Reading an antibody interface with a bacterial metal-binding protein

A glutamate projects from a helix of the target, a metal-binding protein from Gammaproteobacteria, with an oppositely charged arginine next in the chain. An antibody Fv is modelled over this pair. All structures and outcomes here are computer predictions, and none is a measurement.

Target sequence: MSSIHGHEVLQMMLDAGESFTTERLIAAIEKRFGHDARFHTCSASDMTAAALVEFLTERGKFIPLEAGFTTSASKICQH

Starting design: VH: QVQLVQSGAEVKKPGASVKVSCKAFGYTLTHKFIHWVRQAPGQGLEWVGWILFGDGNTNYAQKFQGRVTMTRDTSISTAYMELSRLRSDDTAVYYCARGQQSEGLSLIWGQGTMVTVSS VL: DIQMTQSPSSVSASVGDRVTIACRASESVSDDLNWYQQRPGKAPQLLIYAGDSLASGVPSRFSGSGSGTDFTLTINSLQPEDFATYYCQQDYGSDETFGGGTKLEIK

Predicted complex (target, then binder):
């Protein structure tokens, strides 16, 4: 199975139209892409869903809310 | 309160290796990136690399490729950075850090480990 | 490697002043630019991440702006505790390089 770019996860969040906690997002990623899926970004590869969520958190791709977080179109990668 | 505690200062000769530890107290590191940053006396910050604690994946600065090895022991919540073939310009304080998300991002830093390389 | 150039290397200012520090990347880093404060003898502290997002617990007198190659840290109404060295860092590339630092000194 080819590696999935982290942008697809950000797009999935936008399409869902709801906020997430870390746990709910990991579950949603695994449901959409499979438990064995691997993820990459421009600067990191071979990540699990949990690792990707932490990577995106540290890169500021999530907009914090009181009880979770969301994302926006402006956070999705520009080439 | 959550802490990263690093091993003590080291004095080494050129050509030796050093292994610095970074132990987490108060929480787990399961999915966390542990970043390593160094600072030579009177100089700026220099990124060394990171290790993804859960699976052991690493990313090293190009400058350190072939000389640095980052590992971890999940049973004791400890990350390690080993730097080999030491030379005098490796003299620096070495810091570990991890991210913490609460109401926004913050970083938790270890206290730093002074490594001195001299003949 | 993406090189990060900070300017100025030092600045002298008074309490209450507005200070601006610049950081330029040798190629685009999108918004993956962080700012750190380091007081003498202390570990660095994160101020700004993702170009303009305020880190947890950081006063609102700090702000970040810019994207791509040109970034700015602004400190409005300088306080005594703000006299420190400031670093930018990009985390877009696989090497997560720092700028050379800007020392902010009391006038």
């Amino acid at each position: 199975m080819s590696s999935i770019h982290g942008h697809e996860v950000l797009q999935m969040m936008l399409d869902a139209g709801e906020s997430f906690t870390t746990e709910r997002l990991i579950a949603a990623i695994e449901k959409r892409f499979g438990h064995d899926a691997r993820f990459h970004t421009c600067s990191a590869s071979d990540m699990t869903a949990a690792a990707l969520v932490e990577f995106l958190t540290e890169r500021g791709k999530f907009i914090p809310l009181e009880a979770g977080f969301t994302t926006s179109a402006s956070k999705i990668c520009q080439h | 309160q959550v802490q990263l505690v690093q091993s003590g200062a080291e004095v080494k000769k050129p050509g030796a290796s050093v292994k610095v530890s970074c132990k987490a107290f108060g929480y787990t590191l399961t999915h966390k990136f542990i970043h390593w940053v160094r600072q030579a006396p009177g100089q700026g910050l220099e990124w060394v690399g990171w290790i993804l604690f859960g699976d052991g994946n690493t990313n090293y600065a190009q400058k350190f490729q072939g000389r640095v090895t980052m590992t971890r022991d999940t049973s004791i919540s400890t990350a390690y950075m080993e730097l080999s073939r030491l030379r005098s310009d490796d003299t620096a304080v070495y810091y570990c850090a991890r991210g913490q998300q609460s109401e926004g991002l913050s970083l938790i830093w270890g206290q730093g480990t002074m490594v001195t390389v001299s003949s | 490697d993406i090189q990060m150039t900070q300017s100025p290397s030092s600045v002298s200012a008074s309490v209450g002043d507005r200070v601006t520090i610049a950081c330029r990347a040798s190629e685009s880093v999108s918004d993956d630019l962080n700012w750190y404060q380091q007081r003498p003898g202390k570990a660095p502290q994160l101020l700004i991440y993702a170009g303009d997002s305020l880190a947890s617990g950081v006063p609102s007198r700090f702000s970040g702006s810019g994207s791509g190659t040109d970034f700015t840290l602004t400190i409005n109404s300088l306080q005594p505790e703000d006299f420190a060295t400031y670093y930018c860092q990009q985390d877009y590339g696989s090497d997560e390089t720092f700028g050379g630092g800007t020392k902010l000194e009391i006038k």

Binder residues are marked VH or VL and numbered sequentially along each chain. Unmarked residues belong to the target, including that pair, Glu58 and Arg59. Each candidate is made from and compared with the parent, the best design so far.

Do the swaps VL Tyr49 to His and VL Glu96 to Leu favour or disfavour binding?

Result: They disfavour predicted binding, and the parent stays. In the parent, the framework residue VL Tyr49 rests against Gly60, and VL Glu96 forms a salt bridge with Arg59. The candidate cannot be placed reliably. Leucine cannot pair with a charge, which may matter, but neither swap is tested alone.

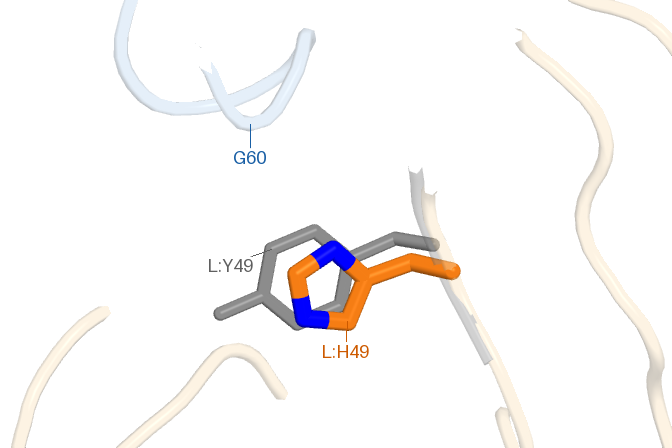
VL Tyr49 to His near Gly60, with the old side chain gray, the new one orange and the target blue. These views use one predicted model apiece and draw its polar contacts as dashes; only those that persist from model to model count as bonds in the text.

Briefly, what do VL Asp31 to Glu and VL Asp91 to Tyr do to binding?

Result: They impair it in the model and are dropped. The parent's VL Asp31 pairs with Lys61, while VL Asp91 holds Arg59 by packing, a salt bridge and a backbone hydrogen bond. The new pose is uncertain, so crowding by the bulky tyrosine is only a guess.

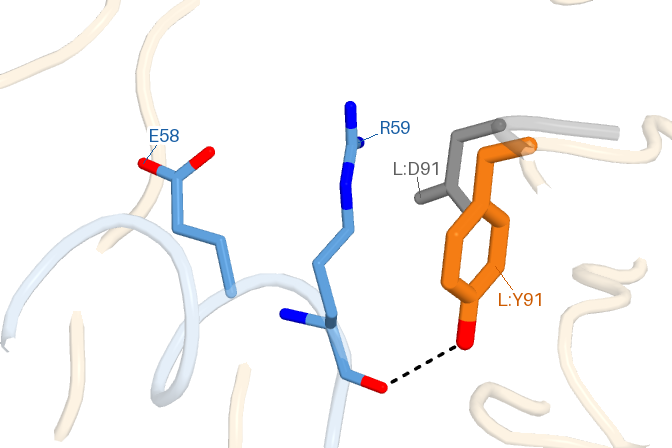
VL Asp91 to Tyr beside Glu58 and Arg59.

Does binding get worse or better with VH Leu52 to Phe and VH Ser102 to Gly?

Result: Far better, by prediction, and this becomes the parent. In CDR-H2, VH Leu52 lies against Ala51, whereas the phenylalanine spans Ala50, Ala51 and Glu54. Neither residue at VH 102 contacts the target steadily. Elsewhere, hydrogen bonds form to Ser43, Ser45 and Thr48, and VL Asp91 loses its salt bridge. A broad ring plausibly suits the shallow alanine surface, though glycine may also help by freeing its loop.

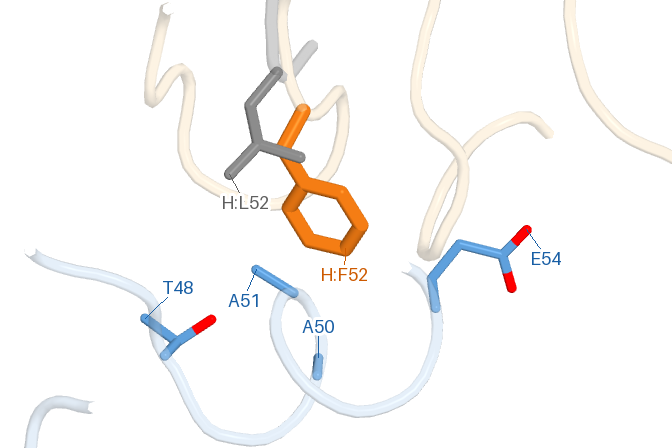
VH Leu52 to Phe with Thr48, Ala50, Ala51 and Glu54.

What is the binding outcome of VH His31 to Gln?

Result: No meaningful shift is predicted, so the histidine stays. It leans on Ile26 and Ala50, while glutamine only grazes Ala50 and Glu54, and the hydrogen bond from VL Tyr92 to Ser43 disappears. These contacts seem to count for little.

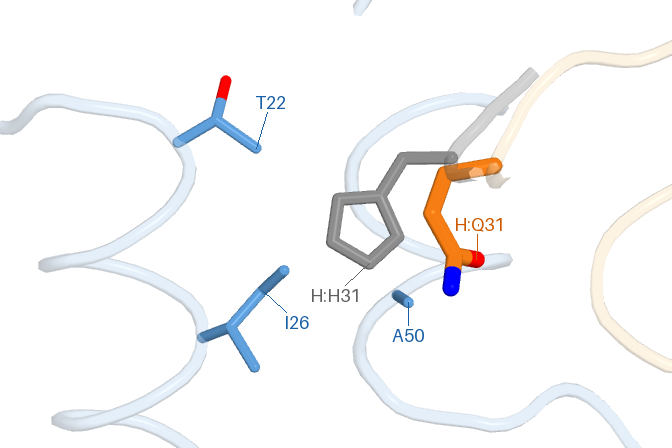
VH His31 to Gln near Thr22, Ile26 and Ala50.

What is the expected affinity change for VH Phe52 to Tyr with VH Asn59 to Gln?

Result: None to speak of is expected, and neither is kept. Tyrosine retains only the ring's contact with Ala51. Where asparagine brushes Ser43, glutamine hydrogen-bonds to its backbone and meets Ala44. VL Asp91 regains its salt bridge, but the hydrogen bonds from VH Asp55 to Thr48 and VL Tyr92 to Ser43 go. Gains and losses may cancel.

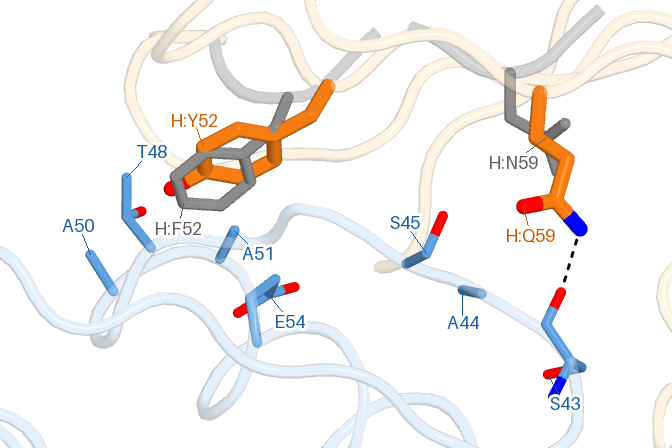
VH Phe52 to Tyr and VH Asn59 to Gln, with Ser43, Ala44, Ala50, Ala51 and Glu54.

In which direction does binding move with VH Phe33 to Val and VH Asp55 to Tyr?

Result: Sharply downward in the model, so the parent stands. VH Phe33 nestles among Ala51, Glu54, Phe55 and Glu58, and VH Asp55 hydrogen-bonds to Thr48. No dependable pose emerges for the candidate. Valine is probably too short to cover that helix face, though the tyrosine may share the blame.

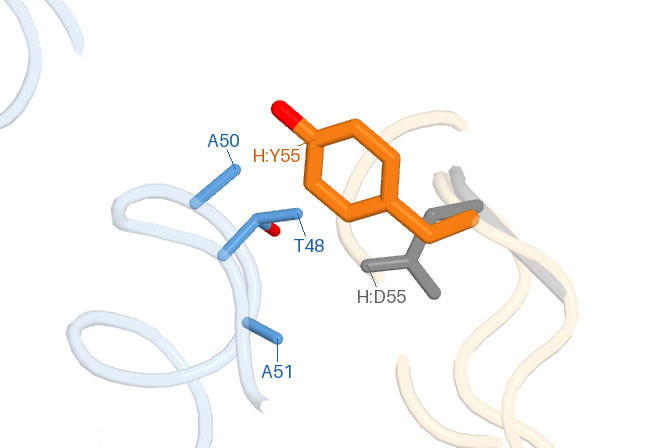
VH Asp55 to Tyr, laid onto the parent's pose, near Thr48, Ala50 and Ala51.

Do VH His31 to Asn and VH Leu105 to His favour or disfavour binding?

Result: They are predicted to do neither and are set aside. Asparagine trades the ring's packing against Ile26 and Ala50 for glancing contact with Ala50 and Glu54. Histidine at VH 105 lies against Glu58 as leucine does, which may explain the tolerance. VH Asp55 loses its hydrogen bond to Thr48 at no evident cost.

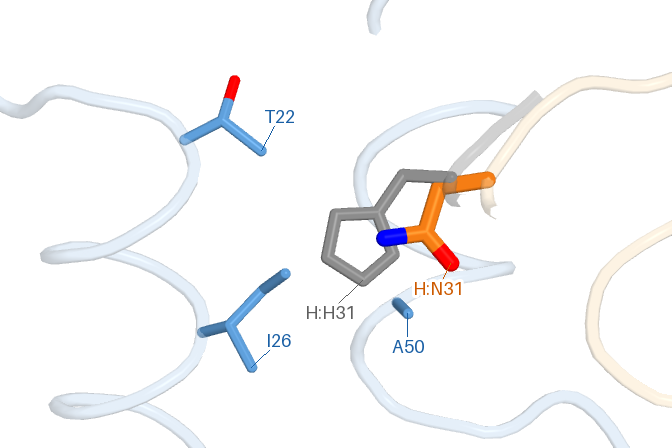
VH His31 to Asn near Thr22, Ile26 and Ala50.

Briefly, what does VH Gly99 to Tyr do to binding?

Result: It improves predicted binding and joins the parent. Glycine, lacking a side chain, hardly reaches Glu58, while tyrosine settles against it. VH Leu105 also gains Thr57, and VH Trp50 lets go of Ala44. The ring likely fills empty space between CDR-H3 and the helix.

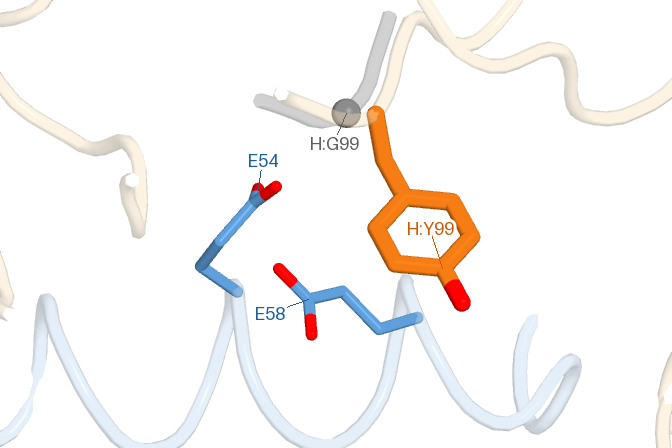
VH Gly99 to Tyr with Glu54 and Glu58.

Is binding worse or better with VH His31 to Asn and VL Asp91 to Ile?

Result: Most likely neither, the model says, and the parent is unchanged. Asparagine again loosens the contact with Ile26 and Ala50. Isoleucine keeps the aspartate's packing and backbone hydrogen bond with Arg59. This parent already lacks the salt bridge from VL 91, so that charge appears dispensable.

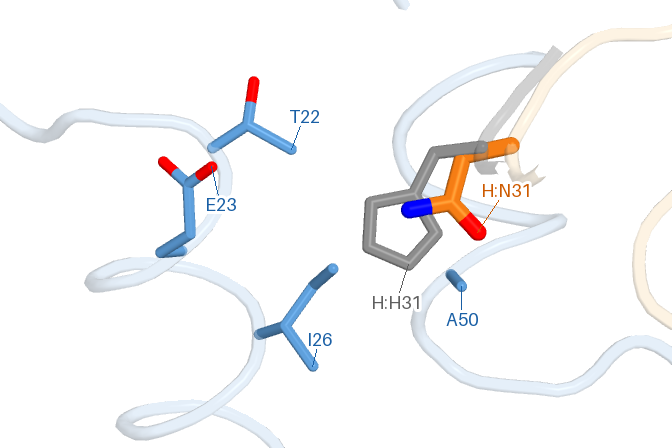
VH His31 to Asn with Thr22, Glu23, Ile26 and Ala50.

What is the binding outcome of VH Gln101 to Asp with VL Asp32 to Glu?

Result: No meaningful computed shift, and neither is carried forward. Glutamine skims Thr57 and Pro64, whereas aspartate puts a negative charge near the negative Glu54. The longer VL Glu32 keeps the salt bridge to Lys61 and adds one to Arg59. Elsewhere, VL Asp31 pairs with Lys61 and VH Asp55 meets Thr48. Repulsion may offset the added attraction.

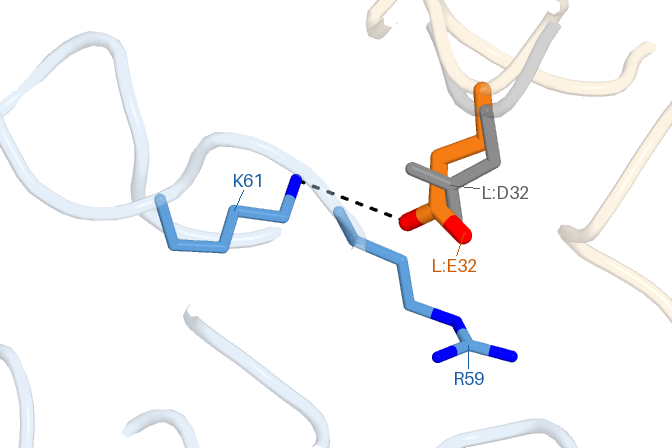
VL Asp32 to Glu with Arg59 and Lys61.

What affinity change is expected from VH Phe33 to Gln and VH His35 to Asp?

Result: A large predicted decrease, so both are discarded. The swaps remove the ring on the helix face and the histidine that hydrogen-bonds to Glu58. The candidate's placement is unreliable, but lost packing and an acid facing Glu58 are both plausible causes.

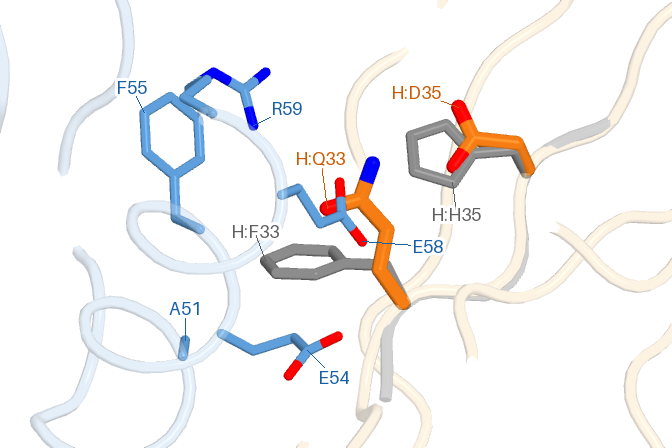
VH Phe33 to Gln and VH His35 to Asp, laid onto the parent's pose, with Ala51, Glu54, Phe55 and Glu58.

Which way does binding move with VH His35 to Tyr?

Result: Downward, as modelled, and the histidine remains. Both side chains touch Glu58 and hydrogen-bond to it, so the contacts do not explain the loss.

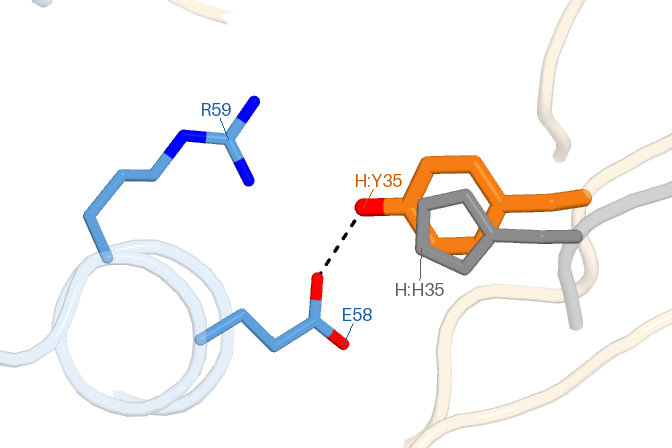
VH His35 to Tyr beside Glu58 and Arg59.

Do VH Phe33 to Lys and VL Glu96 to Trp favour or disfavour binding?

Result: They strongly disfavour predicted binding, and the parent holds. Lysine makes a salt bridge with Glu58 and a backbone hydrogen bond with Glu54, but gives up the ring's contacts with Ala51 and Phe55. Tryptophan forfeits the salt bridge to Arg59 and finds no lasting partner. Among other shifts, VL Asp32 turns from Lys61 to Arg59. The new charge pairs apparently cannot repay what the swaps remove.

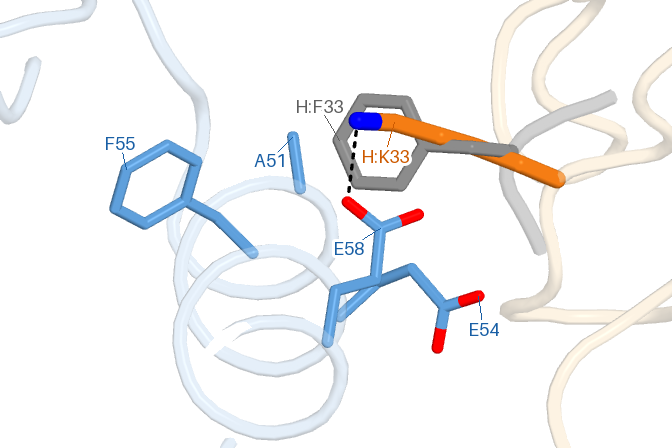
VH Phe33 to Lys with Ala51, Glu54, Phe55 and Glu58.

Briefly, how do VH Gln101 to Leu and VL Asp91 to Ile affect binding?

Result: They improve it in the model, giving a new parent. Leucine sits firmly against Thr57 and Pro64, which glutamine only skims, and isoleucine preserves the contacts with Arg59. VH Asn57 loses its hydrogen bond to the Asp46 backbone, and VL Asp32 its salt bridge to Lys61. Since the isoleucine appears earlier in a neutral pair, nonpolar packing by leucine is the likelier cause, though it is not tested alone.

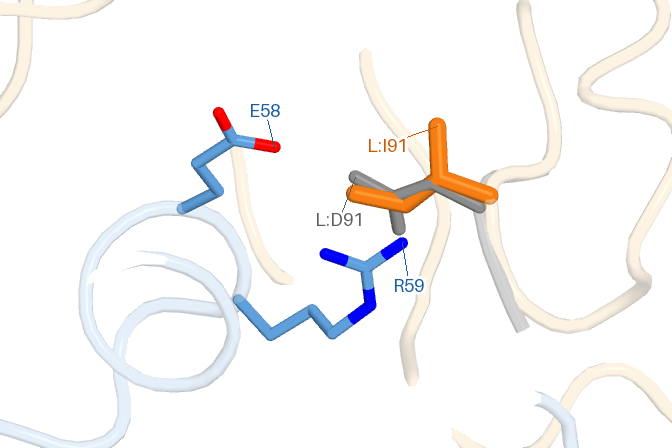
VL Asp91 to Ile beside Glu58 and Arg59.

Does binding get worse or better with VH Phe52 to Glu?

Result: Worse, by prediction, so the phenylalanine stays. The ring covers Ala50 and Ala51, and glutamate reaches only Ala51. VH His31 loses Glu23 and Ile26, although VH Asp55 gains a salt bridge to Arg38 and VH Asn57 recovers Asp46. A charged side chain probably suits this nonpolar patch poorly.

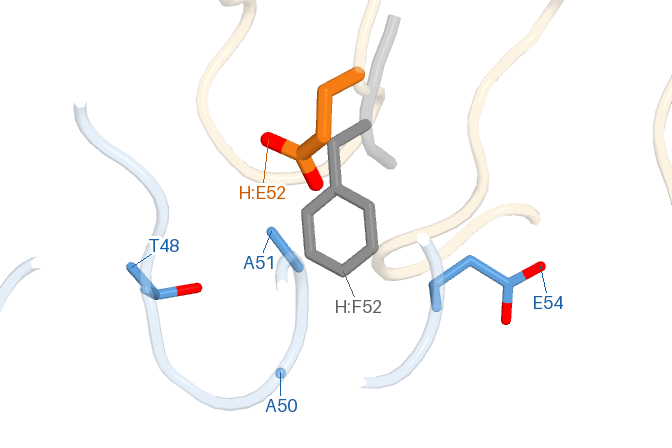
VH Phe52 to Glu with Thr48, Ala50, Ala51 and Glu54.

The best design of the series carries VH Leu52 to Phe, VH Gly99 to Tyr, VH Gln101 to Leu, VH Ser102 to Gly and VL Asp91 to Ile. It is predicted to bind far better than the start, with a confidently modelled interface.

Final design: VH: QVQLVQSGAEVKKPGASVKVSCKAFGYTLTHKFIHWVRQAPGQGLEWVGWIFFGDGNTNYAQKFQGRVTMTRDTSISTAYMELSRLRSDDTAVYYCARYQLGEGLSLIWGQGTMVTVSS VL: DIQMTQSPSSVSASVGDRVTIACRASESVSDDLNWYQQRPGKAPQLLIYAGDSLASGVPSRFSGSGSGTDFTLTINSLQPEDFATYYCQQIYGSDETFGGGTKLEIK

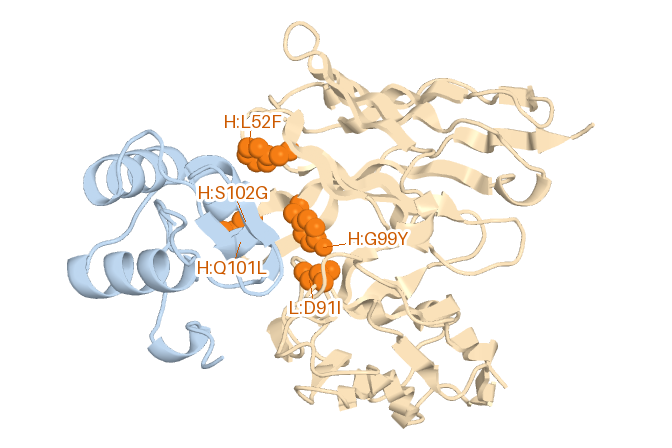
The final complex, with the target pale blue, the binder pale orange and side chains that differ from the start as orange spheres.

What does this target want from a binder? The predictions favour close cover of the helix around Glu58: phenylalanine at VH 33, a hydrogen-bonding histidine at VH 35 and tyrosine at VH 99. They also favour an aromatic ring at VH 52 over the alanines and, probably, leucine at VH 101 against Thr57 and Pro64. Arg59 is best met by glutamate at VL 96 and a backbone hydrogen bond at VL 91, where aspartate or isoleucine serves. VH 31 and VH 105 tolerate the swaps tried. The predictions argue against tyrosine at VH 35 and glutamate at VH 52. On the weaker evidence of paired swaps, they also discourage small or polar residues at VH 33, an acid at VH 35, tyrosine at VL 91 and hydrophobic residues at VL 96.